# A helical minibinder against the Vibrio cholerae P27 family phage terminase small subunit

The binder covered a largely helical surface of the P27 family phage terminase small subunit from Vibrio cholerae. Aromatic and aliphatic side chains lined this face, with charged residues along its rim and a loop at one end.

Target sequence: MAKITAISSLENAPKTMEKHQIITGFYKELLQACEHIKTVTESDRIAAMMIAEQYFIYRHAFLSLFDQETGQPMVTYERIGDNGEPIIKPNPAIKVVDDTNKRIMAGLEQMGLTPKARKQVEKLEAEKESALLKFLKGD

Starting binder, 83 residues: QPFIRIFLKLLAGLLQDYRRIFPKRDGDEETRREVREFLKSRLKAFIKNGGFSEEDIEELKREAKSNGDSPEAKEVKELLSLL

Here is the predicted structure of the unmutated complex.
């Protein structure tokens, strides 16, 4: 039997799962991280909010992967078919988790917040500084 | 450093959410093993999608150690140990 009703009880894990607290908290952390590497623009604020909304969806869907009574993974669930027989279907939350994870990481990369993006910035700054030194010593 | 904290918070969210919803992990041994393998699989997918190298993962482990013994740091260390 599907455990959809157990998923709705997640709203009673209240202090860490409230939508606005999760979104606002992660949004603020993203902007603080950006301030360490660049001047924050309005585009950065828009991107950070979009990532924070994906983060909430990610966490909500992740919790939907587990039976609320036992904590067992629910990669499939059962429902009654048209003939009264059980039908096994994949948990649709699996795709949501994977899709939001990809969107979050892509967004972090675009904002320069992944290790890969940070290494690229450091490389470019080193090349820029080397070019400036070369110019100053030119001639 | 700020970037490492962002990633630690993302990784910690997986384990923190599970532990807060399912504070008892007293099911049979097979159930606990299945849950740990499932979390490991999701963590590996998360790291793969972020393009983390083995060096990046070792840097995350070092950062988690340097954050002391807070409940968050302990959970992040446990999560990273699944790799």
């Amino acid at each position: 039997m599907a455990k959809i009703t157990a998923i709705s009880s997640l709203e009673n894990a209240p202090k860490t799962m409230e939508k606005h607290q999760i979104i606002t908290g992660f949004y603020k952390e993203l902007l603080q991280a950006c301030e360490h590497i660049k001047t924050v623009t309005e585009s950065d604020r828009i991107a950070a909010m979009m990532i924070a909304e994906q983060y909430f969806i990610y966490r909500h869907a992740f919790l939907s992967l587990f039976d609320q009574e036992t904590g067992q993974p629910m990669v499939t669930y059962e429902r009654i078919g048209d003939n009264g027989e059980p039908i096994i279907k994949p948990n649709p939350a699996i795709k949501v988790v994977d899709d939001t994870n990809k969107r979050i990481m892509a967004g972090l990369e675009q904002m320069g917040l992944t290790p890969k993006a940070r290494k690229q910035v450091e490389k470019l700054e080193a090349e820029k500084e080397s070019a400036l030194l070369k110019f100053l010593k030119g001639d | 450093q700020p970037f490492i904290r962002i990633f630690l918070k993302l990784l910690a969210g997986l384990l923190q959410d599970y532990r807060r919803i399912f504070p008892k992990r007293d099911g049979d041994e097979e159930t606990r093993r299945e849950v740990r393998e499932f979390l490991k699989s999701r963590l590996k997918a998360f790291i793969k999608n972020g393009g983390f190298s083995e060096e990046d993962i070792e840097e995350l482990k070092r950062e988690a150690k340097s954050n002391g013994d807070s409940p968050e740091a302990k959970e992040v260390k446990e999560l990273l140990s699944l790799l």

The first two binder helices supplied most of the contacts. All structures and effects described here came from computational prediction, not experiment. Each mutant was made from, and compared with, the best design so far, the incumbent. Substitutions always refer to the binder.

## Gly13Ala + Leu14Met

Gly13Ala + Leu14Met left predicted affinity about the same. In helix 1, the new methyl group of Ala13 reached target Tyr55 and Arg59, while Met14 lay against target Tyr58 and Phe62 as leucine had. The extra contact brought no evident benefit, and the starting design stayed.

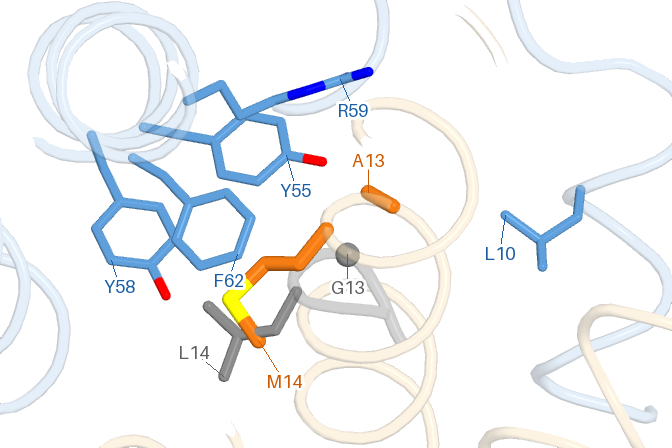
Gly13Ala + Leu14Met near target Tyr55, Tyr58, Arg59 and Phe62, with old side chains gray, new ones orange and target residues blue. The close-ups each come from a single predicted structure, whose polar contacts are dashed; only those that persist from model to model count as bonds in the text.

## Phe3Tyr + Phe22Gln

With Phe3Tyr + Phe22Gln, the modelled interaction was essentially unchanged. Near the start of helix 1, Tyr3 extended phenylalanine's contact with target Leu113 to Thr114, Pro115 and Arg118. In the loop after that helix, Gln22 gave up the old ring's contacts with target Phe66, Asp67, Gln68 and Gly71. A gain may have offset a loss, or neither mattered much; the pair was not kept.

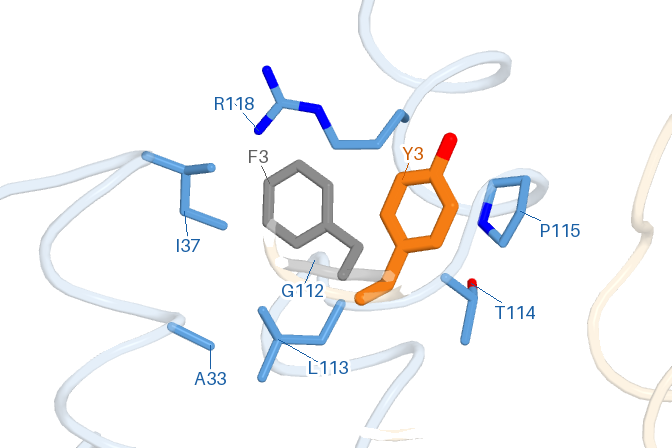
Phe3Tyr beside target Leu113, Thr114, Pro115 and Arg118.

## Phe22Asn

Phe22Asn alone was about as likely to bind as the incumbent, by the model. The small amide only grazed target Asp67, Gln68 and Gly71, suggesting that the ring had contributed little in this background. Phe22 stayed.

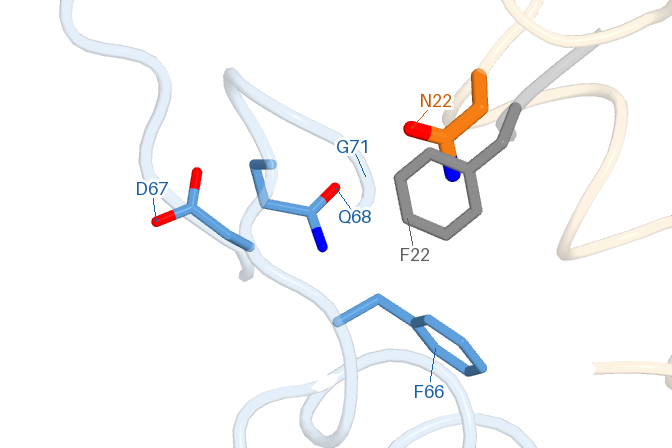
Phe22Asn beside target Phe66, Asp67, Gln68 and Gly71.

## Leu10Val

Predicted affinity hardly moved with Leu10Val. The shorter helix 1 side chain still met target Phe26 and Tyr55 but no longer reached Ile104. This hydrophobic site apparently tolerated a smaller occupant, though the substitution was not adopted.

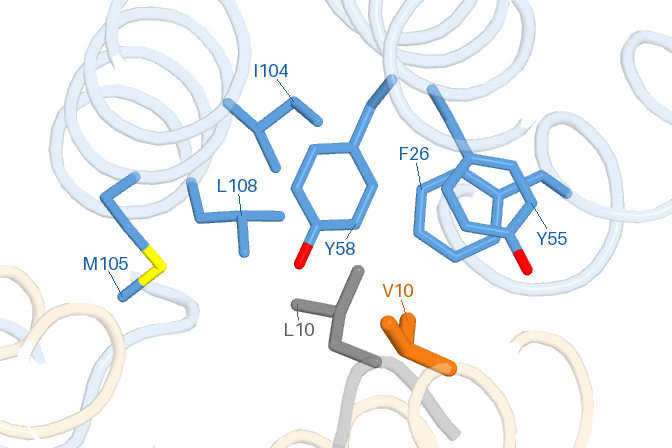
Leu10Val among target Phe26, Tyr55 and Ile104.

## Leu10Met + Glu34Gln

Leu10Met + Glu34Gln was predicted to improve binding and became the incumbent. Met10 kept leucine's target partners, Phe26, Tyr55 and Ile104, while binder Phe3 gained target Met105 and Leu108. Gln34 removed a charge from helix 2 and only brushed target Gln72 and Pro73. Flexible methionine may have let helix 1 settle better, but the two effects could not be separated.

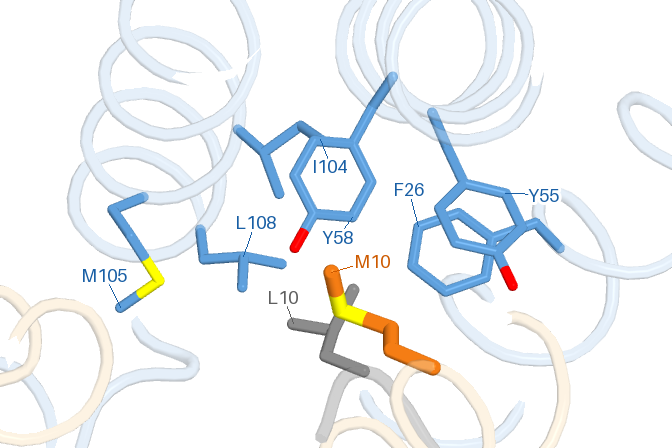
Leu10Met among target Phe26, Tyr55, Tyr58 and Ile104.

## Gly27Leu + Asn49Glu

The modelled interaction got much stronger with Gly27Leu + Asn49Glu, and both were carried forward. Leu27, in the loop before helix 2, made glancing contact with target Thr70, where glycine had made none. Glu49, in helix 2, skimmed target Asn101 and Lys102 as well as Met105, which asparagine had already brushed. Binder Phe22 traded target Phe66 for Thr70.

Such light contacts hardly explained the size of the gain. Replacing glycine may have restrained the binder loop, and glutamate may have suited the nearby lysine.

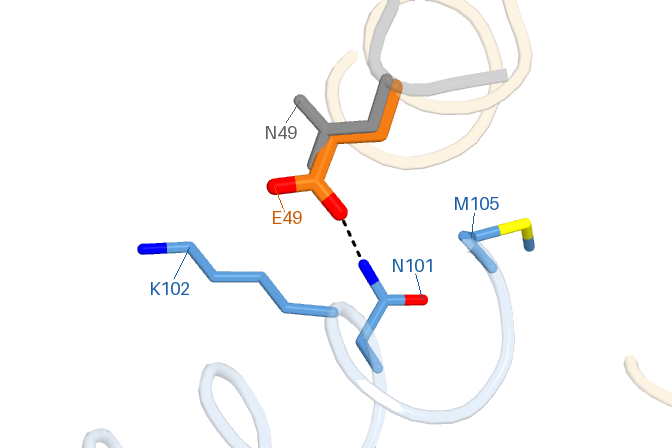
Asn49Glu near target Asn101, Lys102 and Met105.

## Thr31Ser

Thr31Ser was far less likely to bind, by the model, and was discarded. Serine kept this helix 2 position's hydrogen bond to target Gln72, but its packing moved from Gln72 to Pro73. Binder Tyr18, Phe22 and Phe38 lost contact with target Gly71, Thr70 and Phe66, respectively. Threonine's methyl group probably helped seat the target loop in a way the hydrogen bond alone could not.

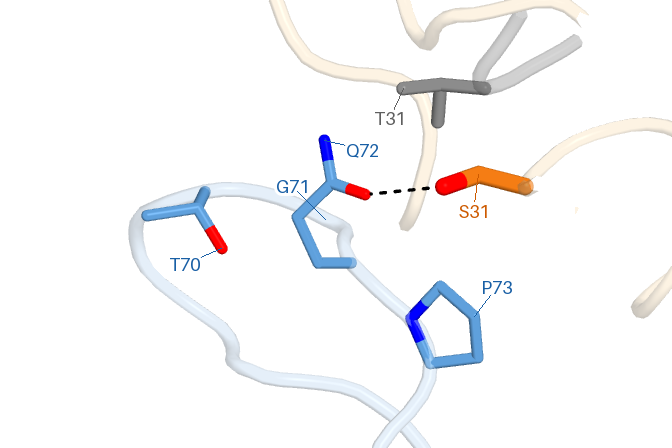
Thr31Ser against target Thr70, Gly71, Gln72 and Pro73.

## Arg20Gln + Phe38Ile

Predicted affinity was lower for Arg20Gln + Phe38Ile, so the incumbent stood. In helix 1, Gln20 lost arginine's faint contact with target Thr16 and Met17. In helix 2, Ile38 retained target Phe66 and Pro73 but lacked the ring's reach to Leu65, and binder Tyr18 slipped off target Gly71. Either substitution could have been responsible.

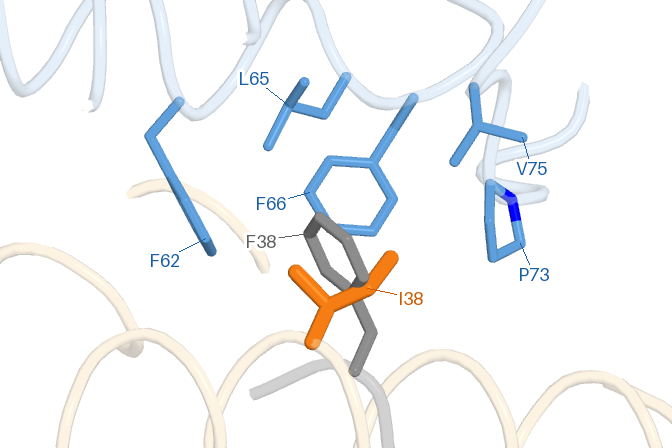
Phe38Ile near target Leu65, Phe66 and Pro73.

## Phe38Val + Arg42Lys

Phe38Val + Arg42Lys made no appreciable difference to predicted binding and was set aside. Val38 also kept target Phe66 and Pro73 while losing Leu65, so that loss alone was unlikely to explain the isoleucine result. One helical turn along, Lys42 preserved arginine's salt bridge to target Asp98 and added contact with Val97, perhaps compensating for the missing ring.

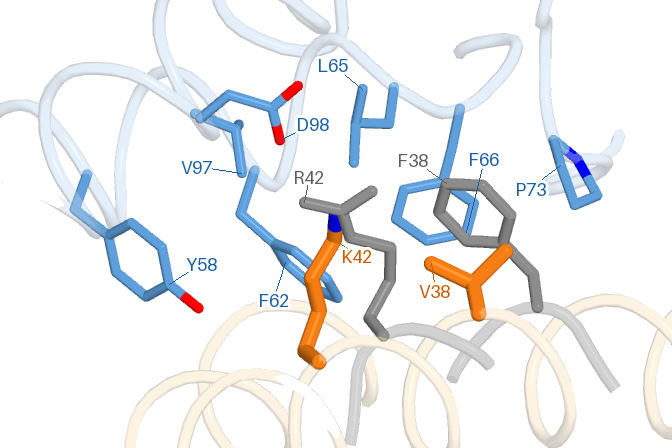
Phe38Val + Arg42Lys near target Phe66, Pro73, Val97 and Asp98.

## Phe7Trp + Glu49Ser

The model found Phe7Trp + Glu49Ser neither more nor less likely to bind, and the incumbent remained. In helix 1, Phe7 had just reached target Met105, whereas tryptophan found no stable partner. Ser49 retained only a light touch on target Asn101. Glutamate's charge therefore seemed dispensable, which pointed tentatively to Leu27 as the source of the earlier gain.

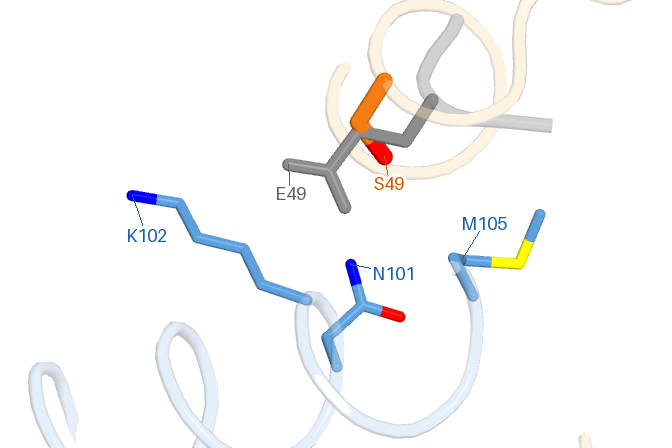
Glu49Ser near target Asn101, Lys102 and Met105.

## Phe22Tyr

Phe22Tyr was predicted to impair binding severely and was rejected. Tyrosine formed hydrogen bonds to the backbone of target Thr70 and Gly71, but it lost Gln68, and binder Tyr18 lost its packing against Gly71. Satisfying the new hydroxyl may have disturbed the neighboring fit. The tolerated glutamine and asparagine had been tested before Leu27 arrived, so the position may also have become more demanding.

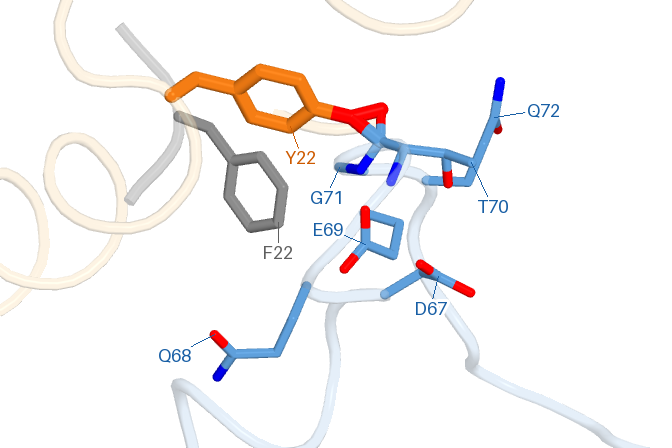
Phe22Tyr beside target Gln68, Thr70 and Gly71.

## Phe3Tyr + Tyr18Pro

Predicted affinity was much lower with Phe3Tyr + Tyr18Pro, which was dropped. Tyr3 exchanged target Met105 and Leu108 for Arg118. Pro18 still touched target Phe66 but lost tyrosine's hydrogen bond to the Gly71 backbone, and the whole binder shifted. Proline, which cannot donate a backbone hydrogen bond within helix 1, was the likelier culprit, though it was not tested alone.

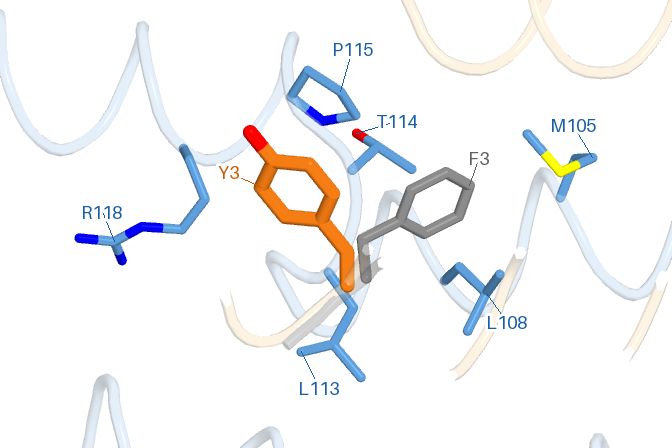
Phe3Tyr among target Met105, Leu108, Leu113, Pro115 and Arg118.

## Val35Ala

The modelled interaction got far weaker with Val35Ala, so valine stayed. It had rested on target Phe66 and Pro73 from helix 2, and alanine scarcely reached either. Binder Tyr18 lost its hydrogen bond to target Gly71, and Phe22 left target Thr70. Valine's two methyl groups appeared to support the surrounding arrangement.

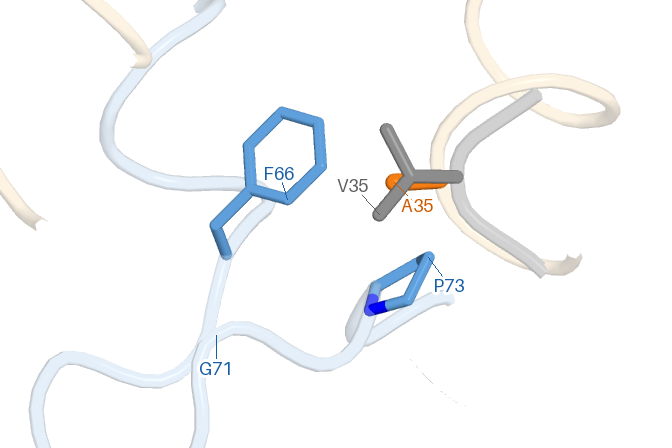
Val35Ala near target Phe66, Gly71 and Pro73.

## Tyr18Leu + Glu49Asp

Tyr18Leu + Glu49Asp sharply lowered predicted affinity and was not kept. Leu18 lay against target Phe62 and Phe66 but had no hydroxyl to offer Gly71, and binder Phe22 lost target Gln68 and Thr70. Asp49 leaned on target Met105. Since position 49 had already accepted serine, losing the tyrosine seemed the more probable cause.

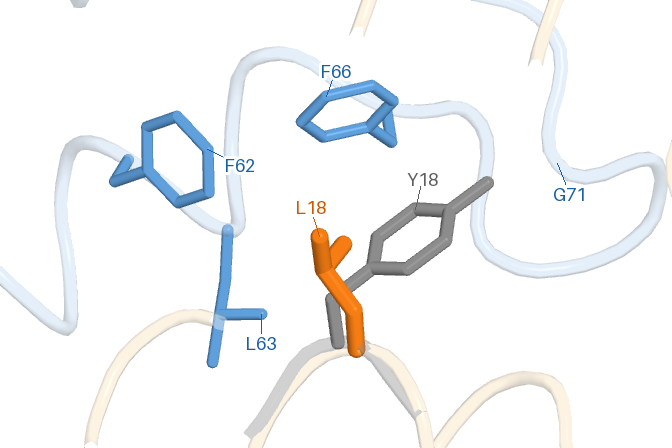
Tyr18Leu near target Phe62, Phe66 and Gly71.

## Tyr18Trp + Asp56Ile

By the model, Tyr18Trp + Asp56Ile was less likely to bind, and the incumbent held. Trp18 preserved aromatic contact with target Phe66 but not the hydrogen bond to Gly71. Ile56, in helix 3, met target Pro115 just as aspartate had. A larger ring seemed an incomplete substitute for tyrosine, although Ile56 could have contributed.

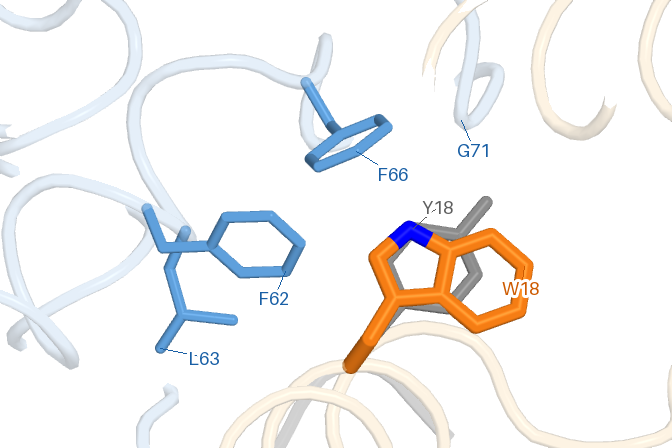
Tyr18Trp near target Phe62, Phe66 and Gly71.

## Gln34Lys + Phe38Ala

A large predicted loss of binding ruled out Gln34Lys + Phe38Ala. Lys34 kept glutamine's contact with target Pro73, but Ala38 lost target Leu65 and Pro73 and only grazed Phe66. Binder Tyr18, Phe22 and Val35 also lost contacts along the target loop. Alanine probably left too little bulk where valine had sufficed, though the added charge was not excluded.

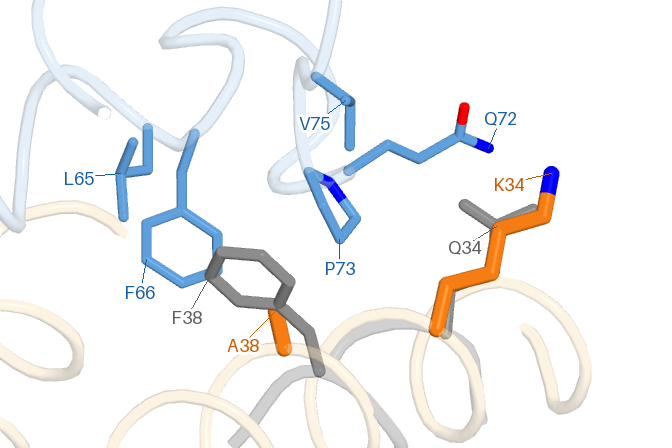
Gln34Lys + Phe38Ala near target Leu65, Phe66, Gln72 and Pro73.

## Phe3Tyr

On its own, Phe3Tyr gave higher predicted affinity and became the incumbent. The ring kept target Leu113, Thr114 and Pro115 and again traded Met105 and Leu108 for Arg118, while binder Pro2 gained target Leu113. A ring with a polar tip plausibly suited this partly charged edge. The result also implicated Pro18 in the earlier loss and suggested that Gln22, or the older background, had hidden the benefit.

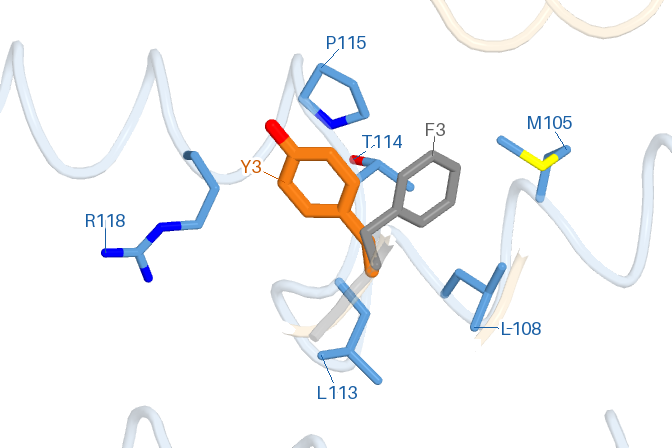
Phe3Tyr beside target Leu113, Thr114, Pro115 and Arg118.

## Ile6Val + Tyr18Val

Ile6Val + Tyr18Val made the modelled interaction much weaker and was discarded. In helix 1, Val6 kept target Phe26, Leu30 and Leu108 but fell short of Glu29 and Ala33. Val18 touched target Phe62, giving up Phe66 and the Gly71 hydrogen bond. Both ends of the helix lost contacts, so either could have mattered.

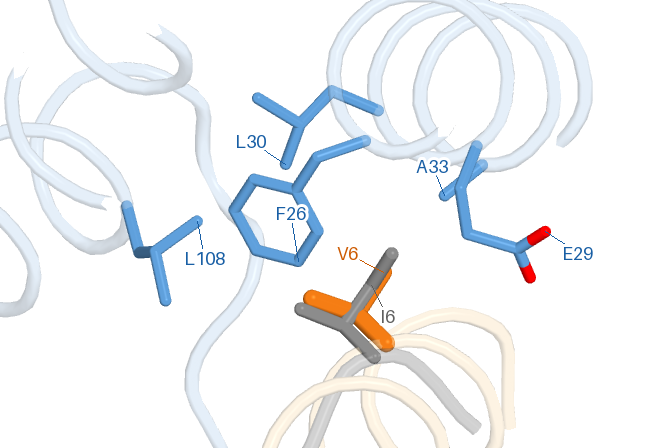
Ile6Val among target Phe26, Glu29, Leu30, Ala33 and Leu108.

## Ile21Leu

Ile21Leu was predicted to impair binding, so isoleucine stayed. Both isomers touched target Leu63 from the end of helix 1, leaving no direct explanation. Neighboring binder Phe22 moved from target Thr70 to Phe66, hinting that the branching at position 21 influenced how the loop sat.

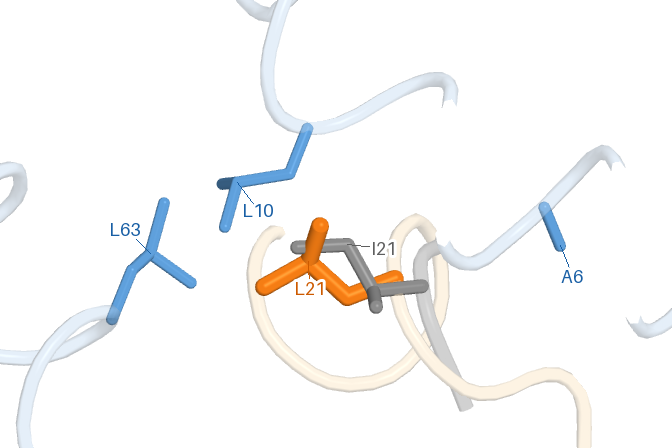
Ile21Leu beside target Leu63.

## The final design

The best design carried Phe3Tyr + Leu10Met + Gly27Leu + Glu34Gln + Asn49Glu. It had a confidently modelled interface and was far more likely to bind than the starting design, by the model.

Final binder: QPYIRIFLKMLAGLLQDYRRIFPKRDLDEETRRQVREFLKSRLKAFIKEGGFSEEDIEELKREAKSNGDSPEAKEVKELLSLL

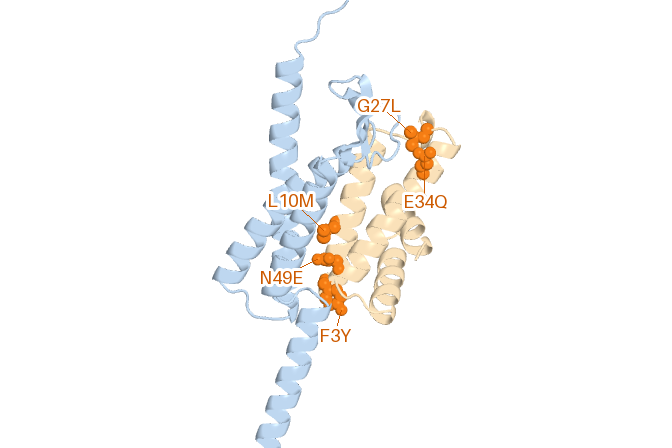
The final complex, with the target pale blue, the binder pale orange and the substituted side chains shown as orange spheres.

## What the target wants from a binder

Along helix 1, the predictions favored hydrophobic side chains such as Ile6, Met10 and Leu14 against target Phe26, Tyr55, Tyr58 and Phe62, with Tyr3 at the edge by target Arg118. Salt bridges from binder Asp17 to target Arg59, and from arginine or lysine at 42 to target Asp98, accompanied this core.

The predictions were most sensitive around the target loop from Phe66 to Pro73. There they favored a binder with Tyr18 hydrogen bonded to the target Gly71 backbone, branched Ile21, Thr31 and Val35, Phe22 against target Thr70, probably Leu27, and hydrophobic bulk at 38. Binder positions 7, 13 and 49 looked more permissive.

They disfavored trimming position 31 or 35, leucine at 21 and tyrosine at 22. With less certainty, because those substitutions came in pairs, they also disfavored alanine at 38 and every tested replacement of Tyr18. Near this loop, preserving the fit of neighboring side chains appeared to matter more than adding a hydrogen bond.